Researcher: The target is a bacterial dehydratase, possibly a single domain of it, and the binder is a 74-residue minibinder.

Target: MRFGRYYEEFDLGAVYRHAPGKTVTEHDNHQFCQLTMNHHPLHLDASYAVRTTQFRRDVVVGSYVYALLLGMSVPDVSGKAVANLEVQPLRHLAPVFHGDTVHGESTVLDKTESRRRKDHGAVTVETRGYNQDGTLVCVYGRRIIVPRRTLTGRPATEPCGAAGAA

Starting design: GKEKGKAEVIQLGKNVTLVFREPNEKPLLPGEVVKRKAFKFEDVENPSKEELLELFQKEVKKDPELEKYEVEFQ

Predicted starting complex, target first:
């Protein structure tokens, strides 16, 4: 099973379809909301959602969908990453409801070698989430630092321990 | 065919990447990897549609088979 990629294993334009998808339950959404202190009734109170939204249903919180897609991407993208340098514009494009199944895929948009750290490189990916109907629900970009392979085929040095690797 | 492929414009920071999709591409299977053709252009801040079309045409001159794609603006 793959767990992230070395710099050389990313190709510009490559697309990774993450496995598995995830059917989002009410329990998942409510637990995440409680863990993250997002107590907005839109996500927790179905009666409120019926009264106040055109969807007439409570909605999975957008930050859960982002976190889910990030986690789904780890084996294909960031399992070897030593740092996440930035999260680029996160867009929530359609609602996710309890019972929806979310799938993710990531596209390699950029690779840049570091002139200061020859044993690492920066990779930029865009991650997209789709529901069971093929509707795009979430998009965000991410720039990560991953190790390079050595000229002898050995992995580059161990991670520096910086926060944000996922 | 009846549909052209798409050259998607993806802007992150100062860079633009064109990523090419075939027409009627089926959804990828879980765990699948596909390699799409892609071109990165550095230092292209807030390009106009005309500038993006110029970047695309520049690549078409190098590879005329790219004429079977059309630029998709988001």
């Amino acid at each position: 099973m793959r767990f992230g990629r070395y710099y050389e294993e990313f190709d510009l334009g490559a697309v990774y379809r993450h496995a598995p998808g995830k059917t989002v339950t009410e329990h998942d959404n409510h637990q995440f909301c409680q863990l993250t202190m997002n107590h907005h009734p839109l996500h927790l109170d179905a009666s409120y959602a019926v009264r106040t939204t055109q969807f007439r249903r409570d909605v999975v919180v957008g930050s859960y969908v982002y976190a889910l897609l990030l986690g789904m991407s780890v084996p294909d993208v960031s399992g070897k990453a030593v740092a996440n340098l930035e999260v680029q514009p996160l867009r929530h494009l359609a609602p996710v409801f309890h019972g929806d199944t979310v799938h993710g895929e990531s596209t390699v948009l950029d690779k840049t070698e570091s002139r200061r750290r020859k044993d690492h490189g920066a990779v930029t990916v865009e991650t997209r989430g789709y529901n069971q109907d093929g509707t795009l629900v979430c998009v965000y970009g991410r720039r990560i630092i991953v190790p390079r392979r050595t000229l002898t085929g050995r992995p580059a040095t161990e991670p520096c321990g910086a926060a944000g690797a996922a | 065919g009846k549909e052209k492929g798409k050259a998607e414009v993806i802007q992150l920071g100062k860079n633009v990447t064109l990523v090419f999709r075939e027409p009627n591409e089926k959804p990828l299977l879980p765990g699948e990897v596909v390699k799409r053709k892609a071109f990165k252009f550095e230092d292209v801040e807030n390009p106009s549609k005309e500038e993006l079309l110029e970047l695309f045409q520049k690549e078409v001159k190098k590879d005329p088979e790219l004429e079977k794609y059309e630029v998709e603006f988001q």

Where does the binder sit?

Modeller: On a site made mostly of β-strands. The binder's third strand pairs, backbone to backbone, with target Gly13, Val15 and Arg17. Its first, second and fourth strands reach a neighbouring surface that includes target Leu12, Leu109, Asp110 and Arg128. All structures and binding effects here are computed, not measured. Each mutant is built on and compared with the working design, the best one so far.

Researcher: What happens with Asn15→Asp + Ala38→Asn in the binder?

Modeller: It ranks far worse. Binder Asn15, in the second strand, only grazes target Asp110, while Ala38, in the fourth, rests against target Leu12. The mutant has no reliable placement on the target. An acid near Asp110 or a larger polar group against Leu12 could be responsible, but the two cannot be separated here.

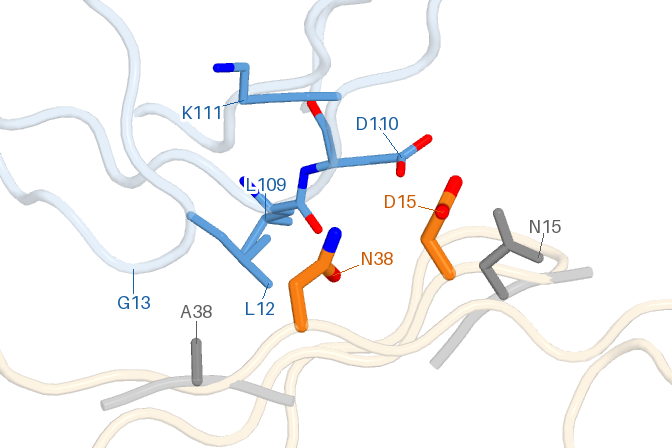
Ala38→Asn + Asn15→Asp overlaid on the earlier pose near target Leu12 and Asp110, with old side chains gray, new ones orange and target residues blue. In every panel, a dashed line is a polar contact in that particular model; only those that persist from model to model count as bonds in the text.

Researcher: And Thr17→Gln + Val34→Met?

Modeller: The pair is predicted to impair binding. Binder Thr17, in the second strand, lies against target Leu109 and hydrogen-bonds to its backbone, and Val34 pairs with target Val15. The new pose is uncertain. Both mutations remove β-branched residues, which suit strands, so either might contribute.

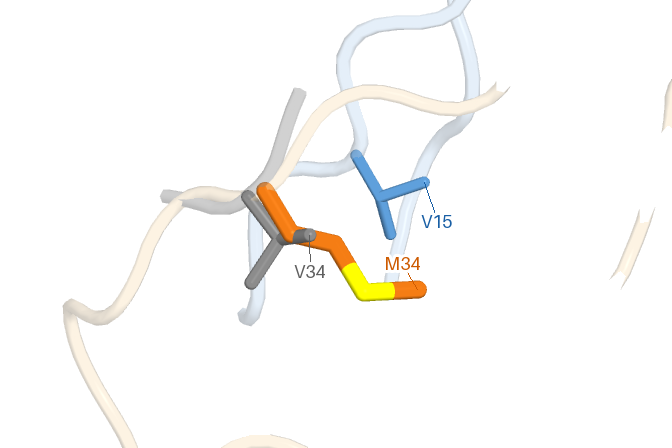
Val34→Met beside target Val15.

Researcher: What about Lys35→Glu + Arg36→Gln, in the third strand?

Modeller: The ranking is about the same. Binder Lys35's salt bridge with target Asp11 becomes a pairing of like charges, while Gln36, like the arginine, touches target Val15 and hydrogen-bonds to the Gly13 backbone. Elsewhere some packing is lost, but binder Arg21 gains bonds to target Thr107 and Glu126. These shifts may cancel, and the starting design stays.

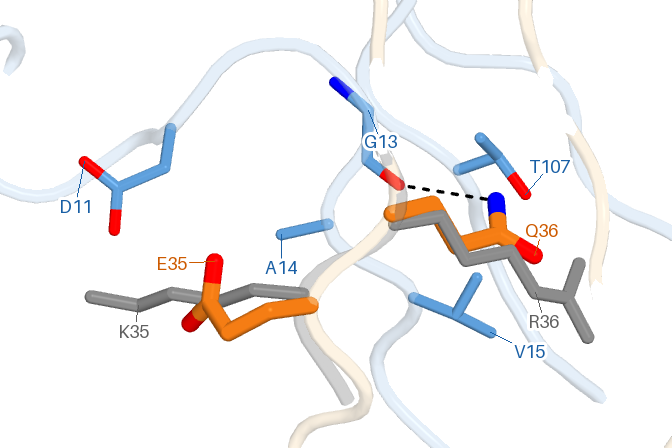
Arg36→Gln + Lys35→Glu with target Asp11, Gly13 and Val15.

Researcher: How does Arg36→Gly fare?

Modeller: It ranks worse, and its pose is in doubt. Binder Arg36 supplies both backbone pairing with target Gly13 and packing on Val15. Glycine has no side chain to cover the valine, and its flexibility probably loosens the strand.

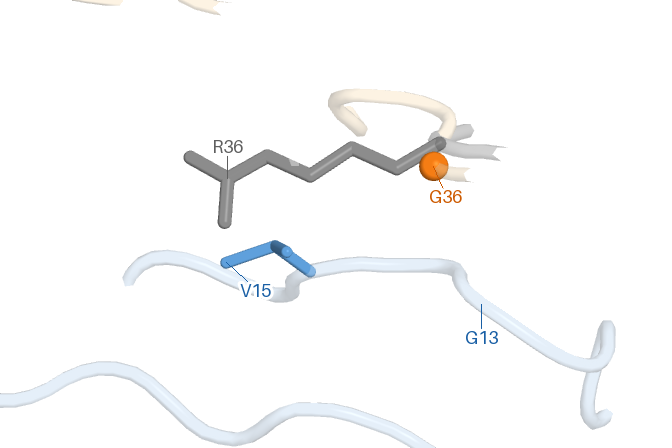
Arg36→Gly with target Gly13 and Val15.

Researcher: Glu32→Lys?

Modeller: Predicted binding suffers. Binder Glu32 pairs with target Arg17 through its backbone, which lysine could also do, yet no dependable pose emerges. The charge reversal may be unwelcome, but the contacts do not explain the result.

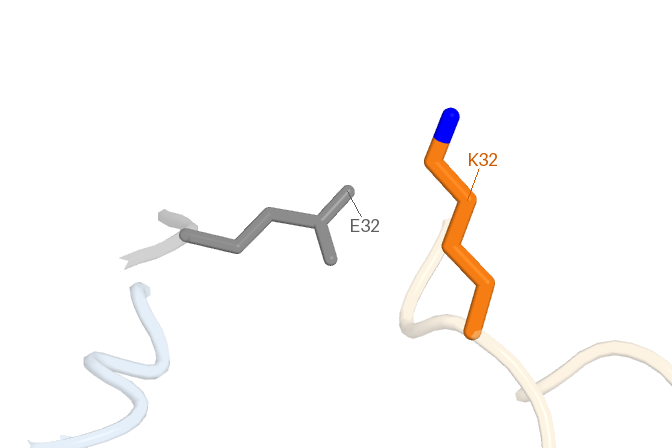
Glu32→Lys overlaid on the earlier pose, with no target residue close enough to be drawn.

Researcher: What does Lys40→Thr do, in the fourth strand?

Modeller: It ranks far worse. Binder Lys40 lies along target Asp110 and forms a salt bridge with it. Threonine is short and uncharged, and the mutant cannot be placed with confidence, which suggests that this charge pair helps anchor the binder.

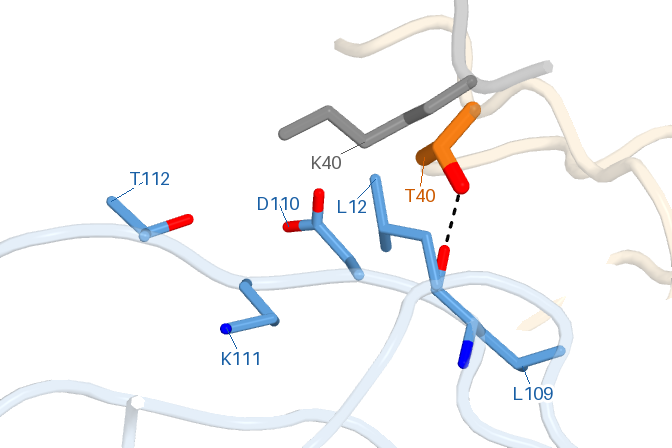
Lys40→Thr near target Asp110, Lys111 and Thr112.

Researcher: And Arg36→Ser + Lys40→Tyr?

Modeller: A large loss of binding is predicted, with an unreliable pose. Serine offers little to pack on target Val15, and tyrosine has reach but no positive charge for target Asp110. That fits the single mutants at both positions, though each mutation's share is unknown.

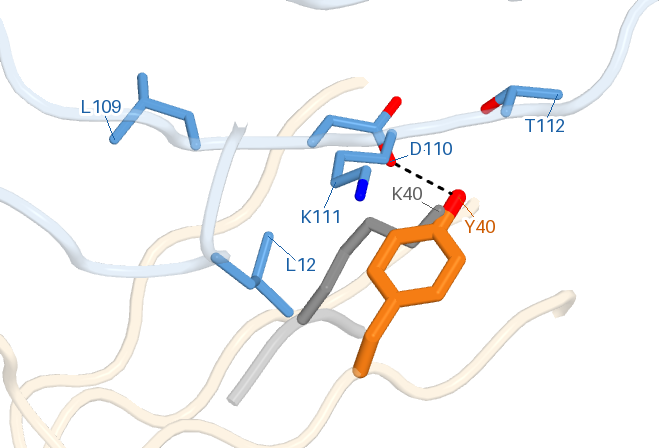
Lys40→Tyr near target Asp110, Lys111 and Thr112.

Researcher: What about Thr17→Arg?

Modeller: This mutant ranks worse and has no well-defined pose. Binder threonine holds a hydroxyl and a methyl close to its own backbone, a good match for hydrogen bonding and packing at target Leu109. Arginine, like the earlier glutamine, is probably too long to do both.

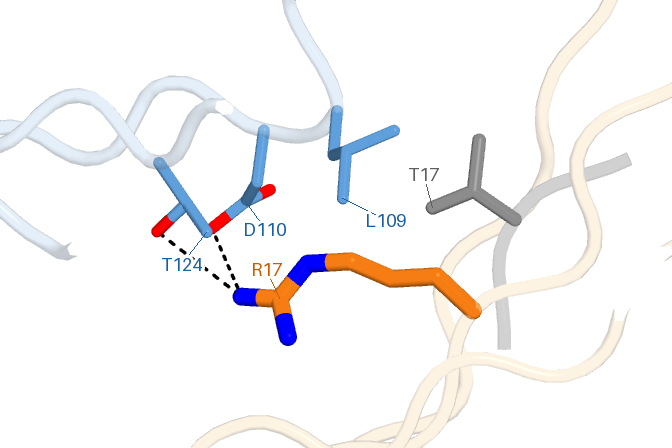
Thr17→Arg with target Leu109, Asp110 and Thr124.

Researcher: Ala38→Arg?

Modeller: It is predicted to impair binding. Binder Ala38 meets target Leu12 with just a methyl group. With arginine the docking becomes uncertain, perhaps because a long, charged side chain does not fit against that leucine.

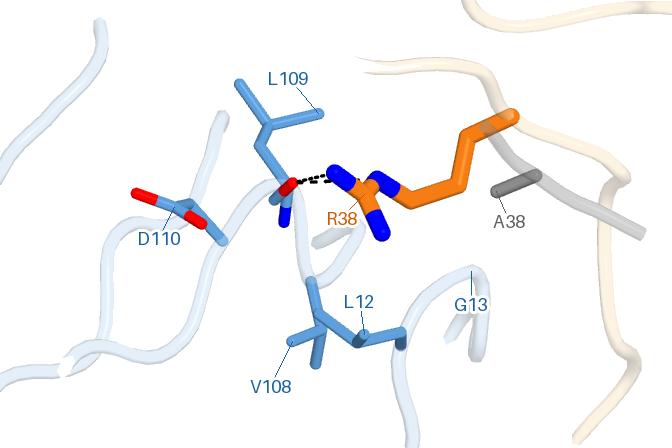
Ala38→Arg near target Leu12, Gly13 and Asp110.

Researcher: How about Leu28→Ile, in the loop before the third strand?

Modeller: It ranks better and becomes the working design. Binder Ile28 packs against target Val15 and Arg17, just as leucine does. Branching nearer the backbone may fit that surface more snugly, although the unchanged contacts do not show why.

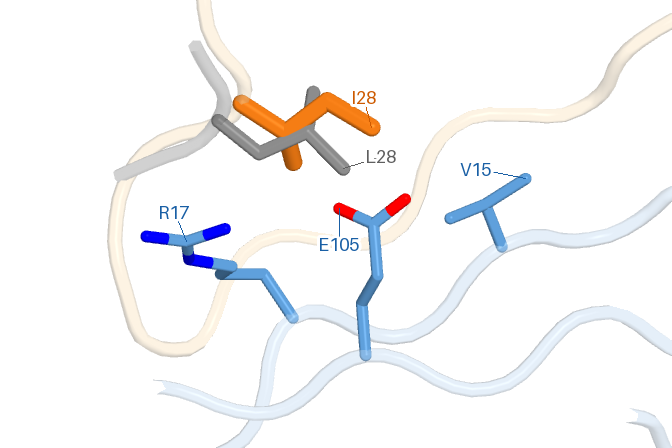
Leu28→Ile with target Val15, Arg17 and Glu105.

Researcher: And Ala38→Glu?

Modeller: The ranking falls sharply, and there is no trustworthy pose in place of alanine's contact with target Leu12. Neutral, positive and negative replacements all appear in poorer mutants, so the likely need is a small, nonpolar side chain.

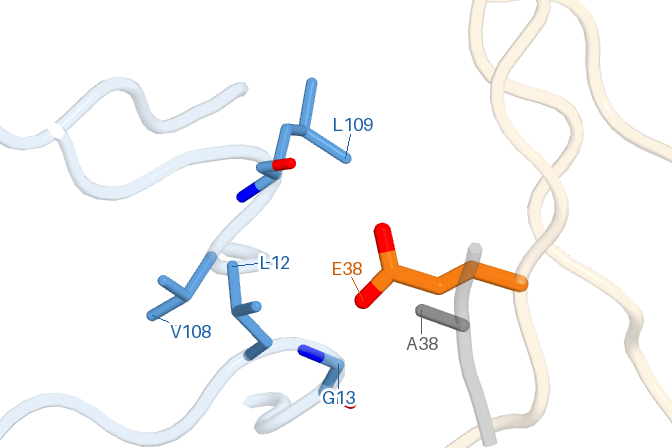
Ala38→Glu near target Leu12, Gly13 and Leu109.

Researcher: What does Arg36→His give?

Modeller: A mutant that ranks worse. Binder His36 keeps the pairing with target Gly13 and the packing on Val15, but neighbouring contacts shift: binder Ile28 leaves target Val15, and Val19 leaves target Thr107. A rigid ring may fit less easily than the flexible chain of arginine or glutamine.

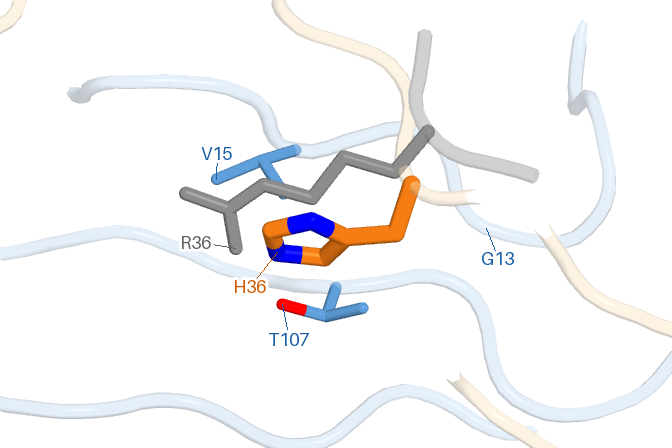
Arg36→His with target Gly13, Val15 and Thr107.

Researcher: What about the binder's own Leu12→His, in the first strand?

Modeller: It is predicted to improve binding greatly, and it joins Ile28 in the working design. The leucine packs on target Gln88, Leu109 and Gly141. Histidine keeps Leu109 but otherwise lies against target Asp110 and Thr124. A flat, polar ring plausibly suits this partly polar patch, although no new hydrogen bond is evident.

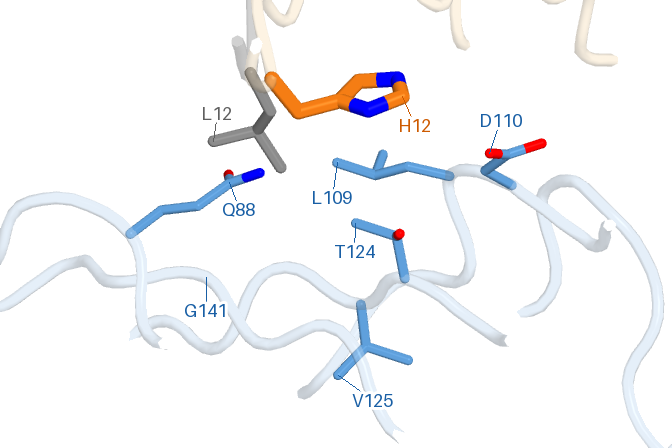
Binder Leu12→His with target Gln88, Leu109, Asp110, Thr124 and Gly141.

Researcher: Ile28→Met?

Modeller: Predicted binding is essentially unchanged, so isoleucine stays. Methionine covers the same target residues, Val15 and Arg17, which suggests room for more than one hydrophobic shape. Binder Lys35 loses its salt bridge with target Asp11 at no apparent cost.

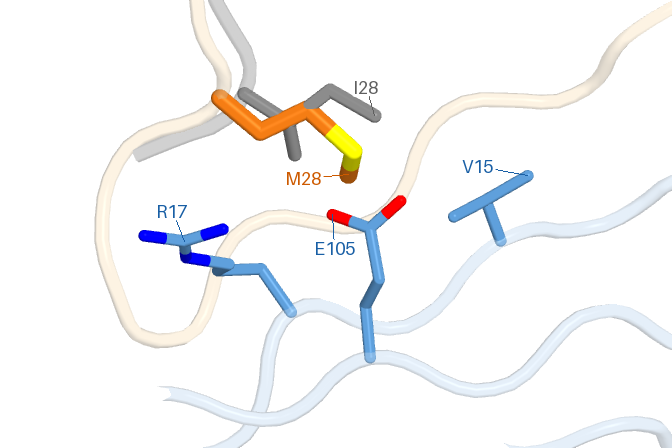
Ile28→Met with target Val15, Arg17 and Glu105.

Researcher: How does Ile10→Met + Val33→Pro fare?

Modeller: It ranks worse. Binder Met10 still touches target Leu109 and Glu126, and Pro33 still touches target Tyr16. However, binder Gly31 and Glu32 lose their backbone bonds to target Arg17, despite a new salt bridge to it from Glu25. Proline distorts strands and is the likelier cause, but it is not isolated here.

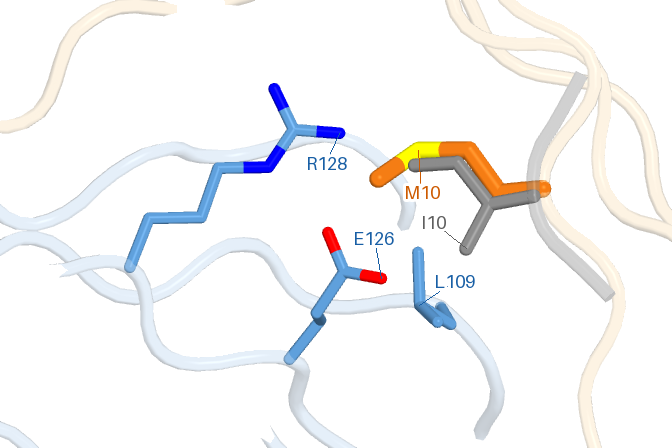
Ile10→Met with target Leu109, Glu126 and Arg128.

Researcher: And Glu8→Met + Gly31→Ala?

Modeller: Together they are predicted to impair binding severely, and the binder's placement is unclear. Methionine cannot form binder Glu8's salt bridge with target Arg128. Gly31 starts the third strand by pairing with target Arg17, and may need a backbone shape that alanine disfavors. Either could account for the loss.

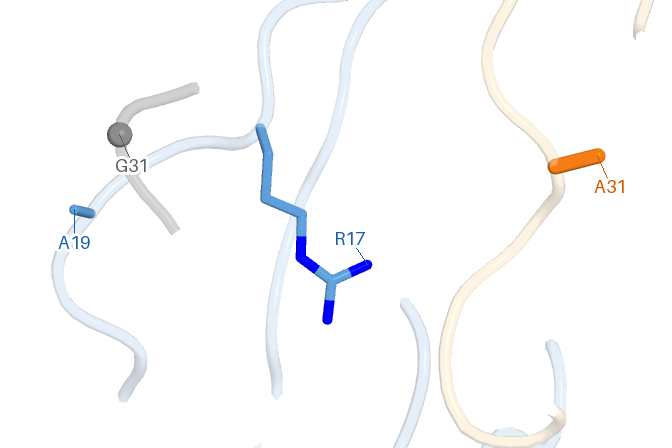
Gly31→Ala overlaid on the earlier pose near target Arg17 and Ala19.

Researcher: Ile28→Lys?

Modeller: That ranks worse. Binder Ile28 packs on target Val15 and Arg17, whereas lysine leaves the valine and only brushes the arginine. A positive charge probably sits poorly beside Arg17, and the hydrophobic cover that leucine, isoleucine and methionine all provide is gone.

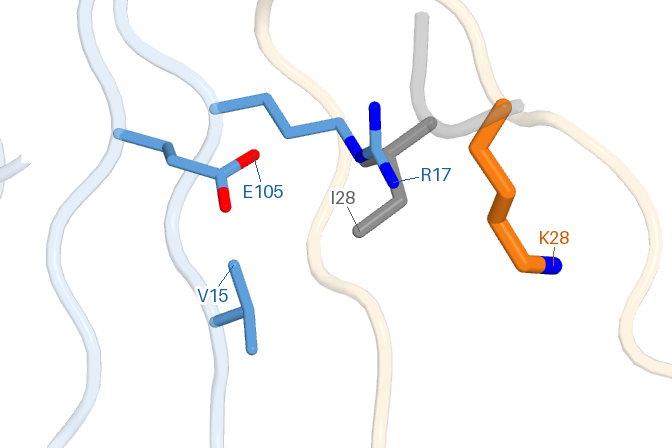
Ile28→Lys with target Val15, Arg17 and Glu105.

Researcher: What about Val34→Gln?

Modeller: Weaker binding is predicted. Binder Gln34 keeps valine's backbone pairing with target Val15, but Glu32 loses its pairing with target Arg17, and Ile10 its contact with target Glu126. Valine may hold the strand in shape better than an unbranched side chain, which also fits the mutant carrying methionine here.

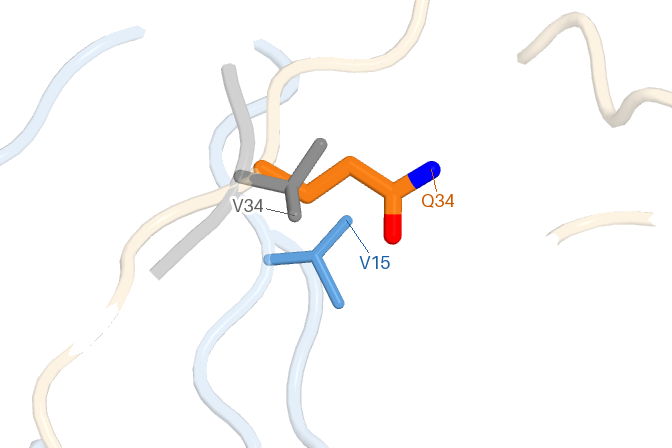
Val34→Gln beside target Val15.

Researcher: And Val33→Phe + Lys35→Asn?

Modeller: The pair ranks better and is carried forward. Binder Phe33 packs on target Tyr16 as valine does, but offers a larger, aromatic surface. Asn35 gives up the salt bridge with target Asp11 and only skims Asp11, Gly13 and Ala14. Ring packing is a plausible source of the gain, though neither mutation can be credited alone.

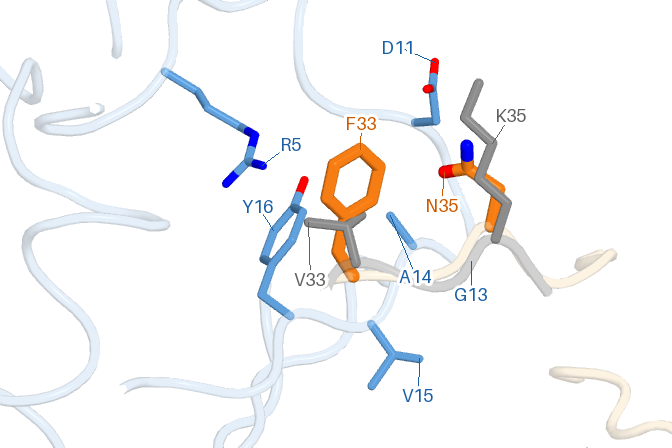
Val33→Phe + Lys35→Asn with target Asp11, Gly13, Ala14 and Tyr16.

Researcher: Which design is best overall?

Modeller: The one carrying Leu12→His + Leu28→Ile + Val33→Phe + Lys35→Asn. It ranks far better than the starting design, and its interface is predicted with confidence.

Final design: GKEKGKAEVIQHGKNVTLVFREPNEKPILPGEFVNRKAFKFEDVENPSKEELLELFQKEVKKDPELEKYEVEFQ

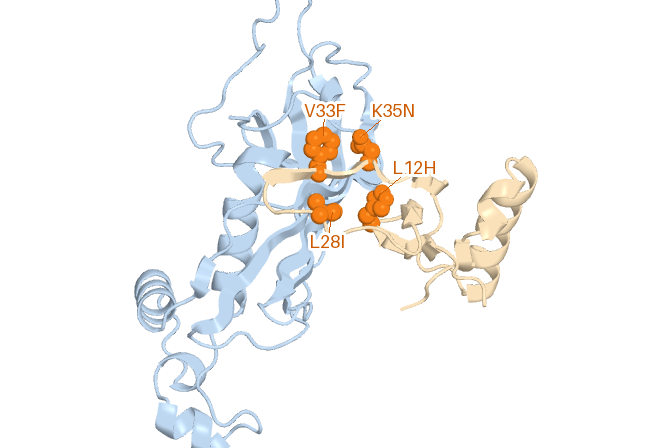
The whole final complex, with the target pale blue, the binder pale orange and side chains that differ from the start as orange spheres.

Researcher: So what does this target want from a binder?

Modeller: The predictions favor an intact strand pairing, with binder Gly31, Glu32, Val34 and Arg36 running along target Arg17, Val15 and Gly13. Valine suits binder position 34, and a long, flexible side chain suits 36. Position 28 needs a hydrophobic residue, such as isoleucine or methionine, against target Val15 and Arg17. Phenylalanine at 33, against target Tyr16, is favored in combination with Asn35, and the salt bridge to target Asp11 looks dispensable.

Beside that strand, they favor histidine at binder position 12 against target Leu109, Asp110 and Thr124, compact Thr17 at target Leu109, small Ala38 against target Leu12, and positive Lys40 at target Asp110. Binder Glu8's salt bridge with target Arg128 seems worth keeping, though it changes only in a double mutant.

They disfavor long side chains at binder position 17, larger polar or charged ones at 38, lysine at 28 or 32, glycine or histidine at 36 and, less certainly, proline at 33. Among the costliest predicted changes are an acid at 38 and the loss of the lysine at 40.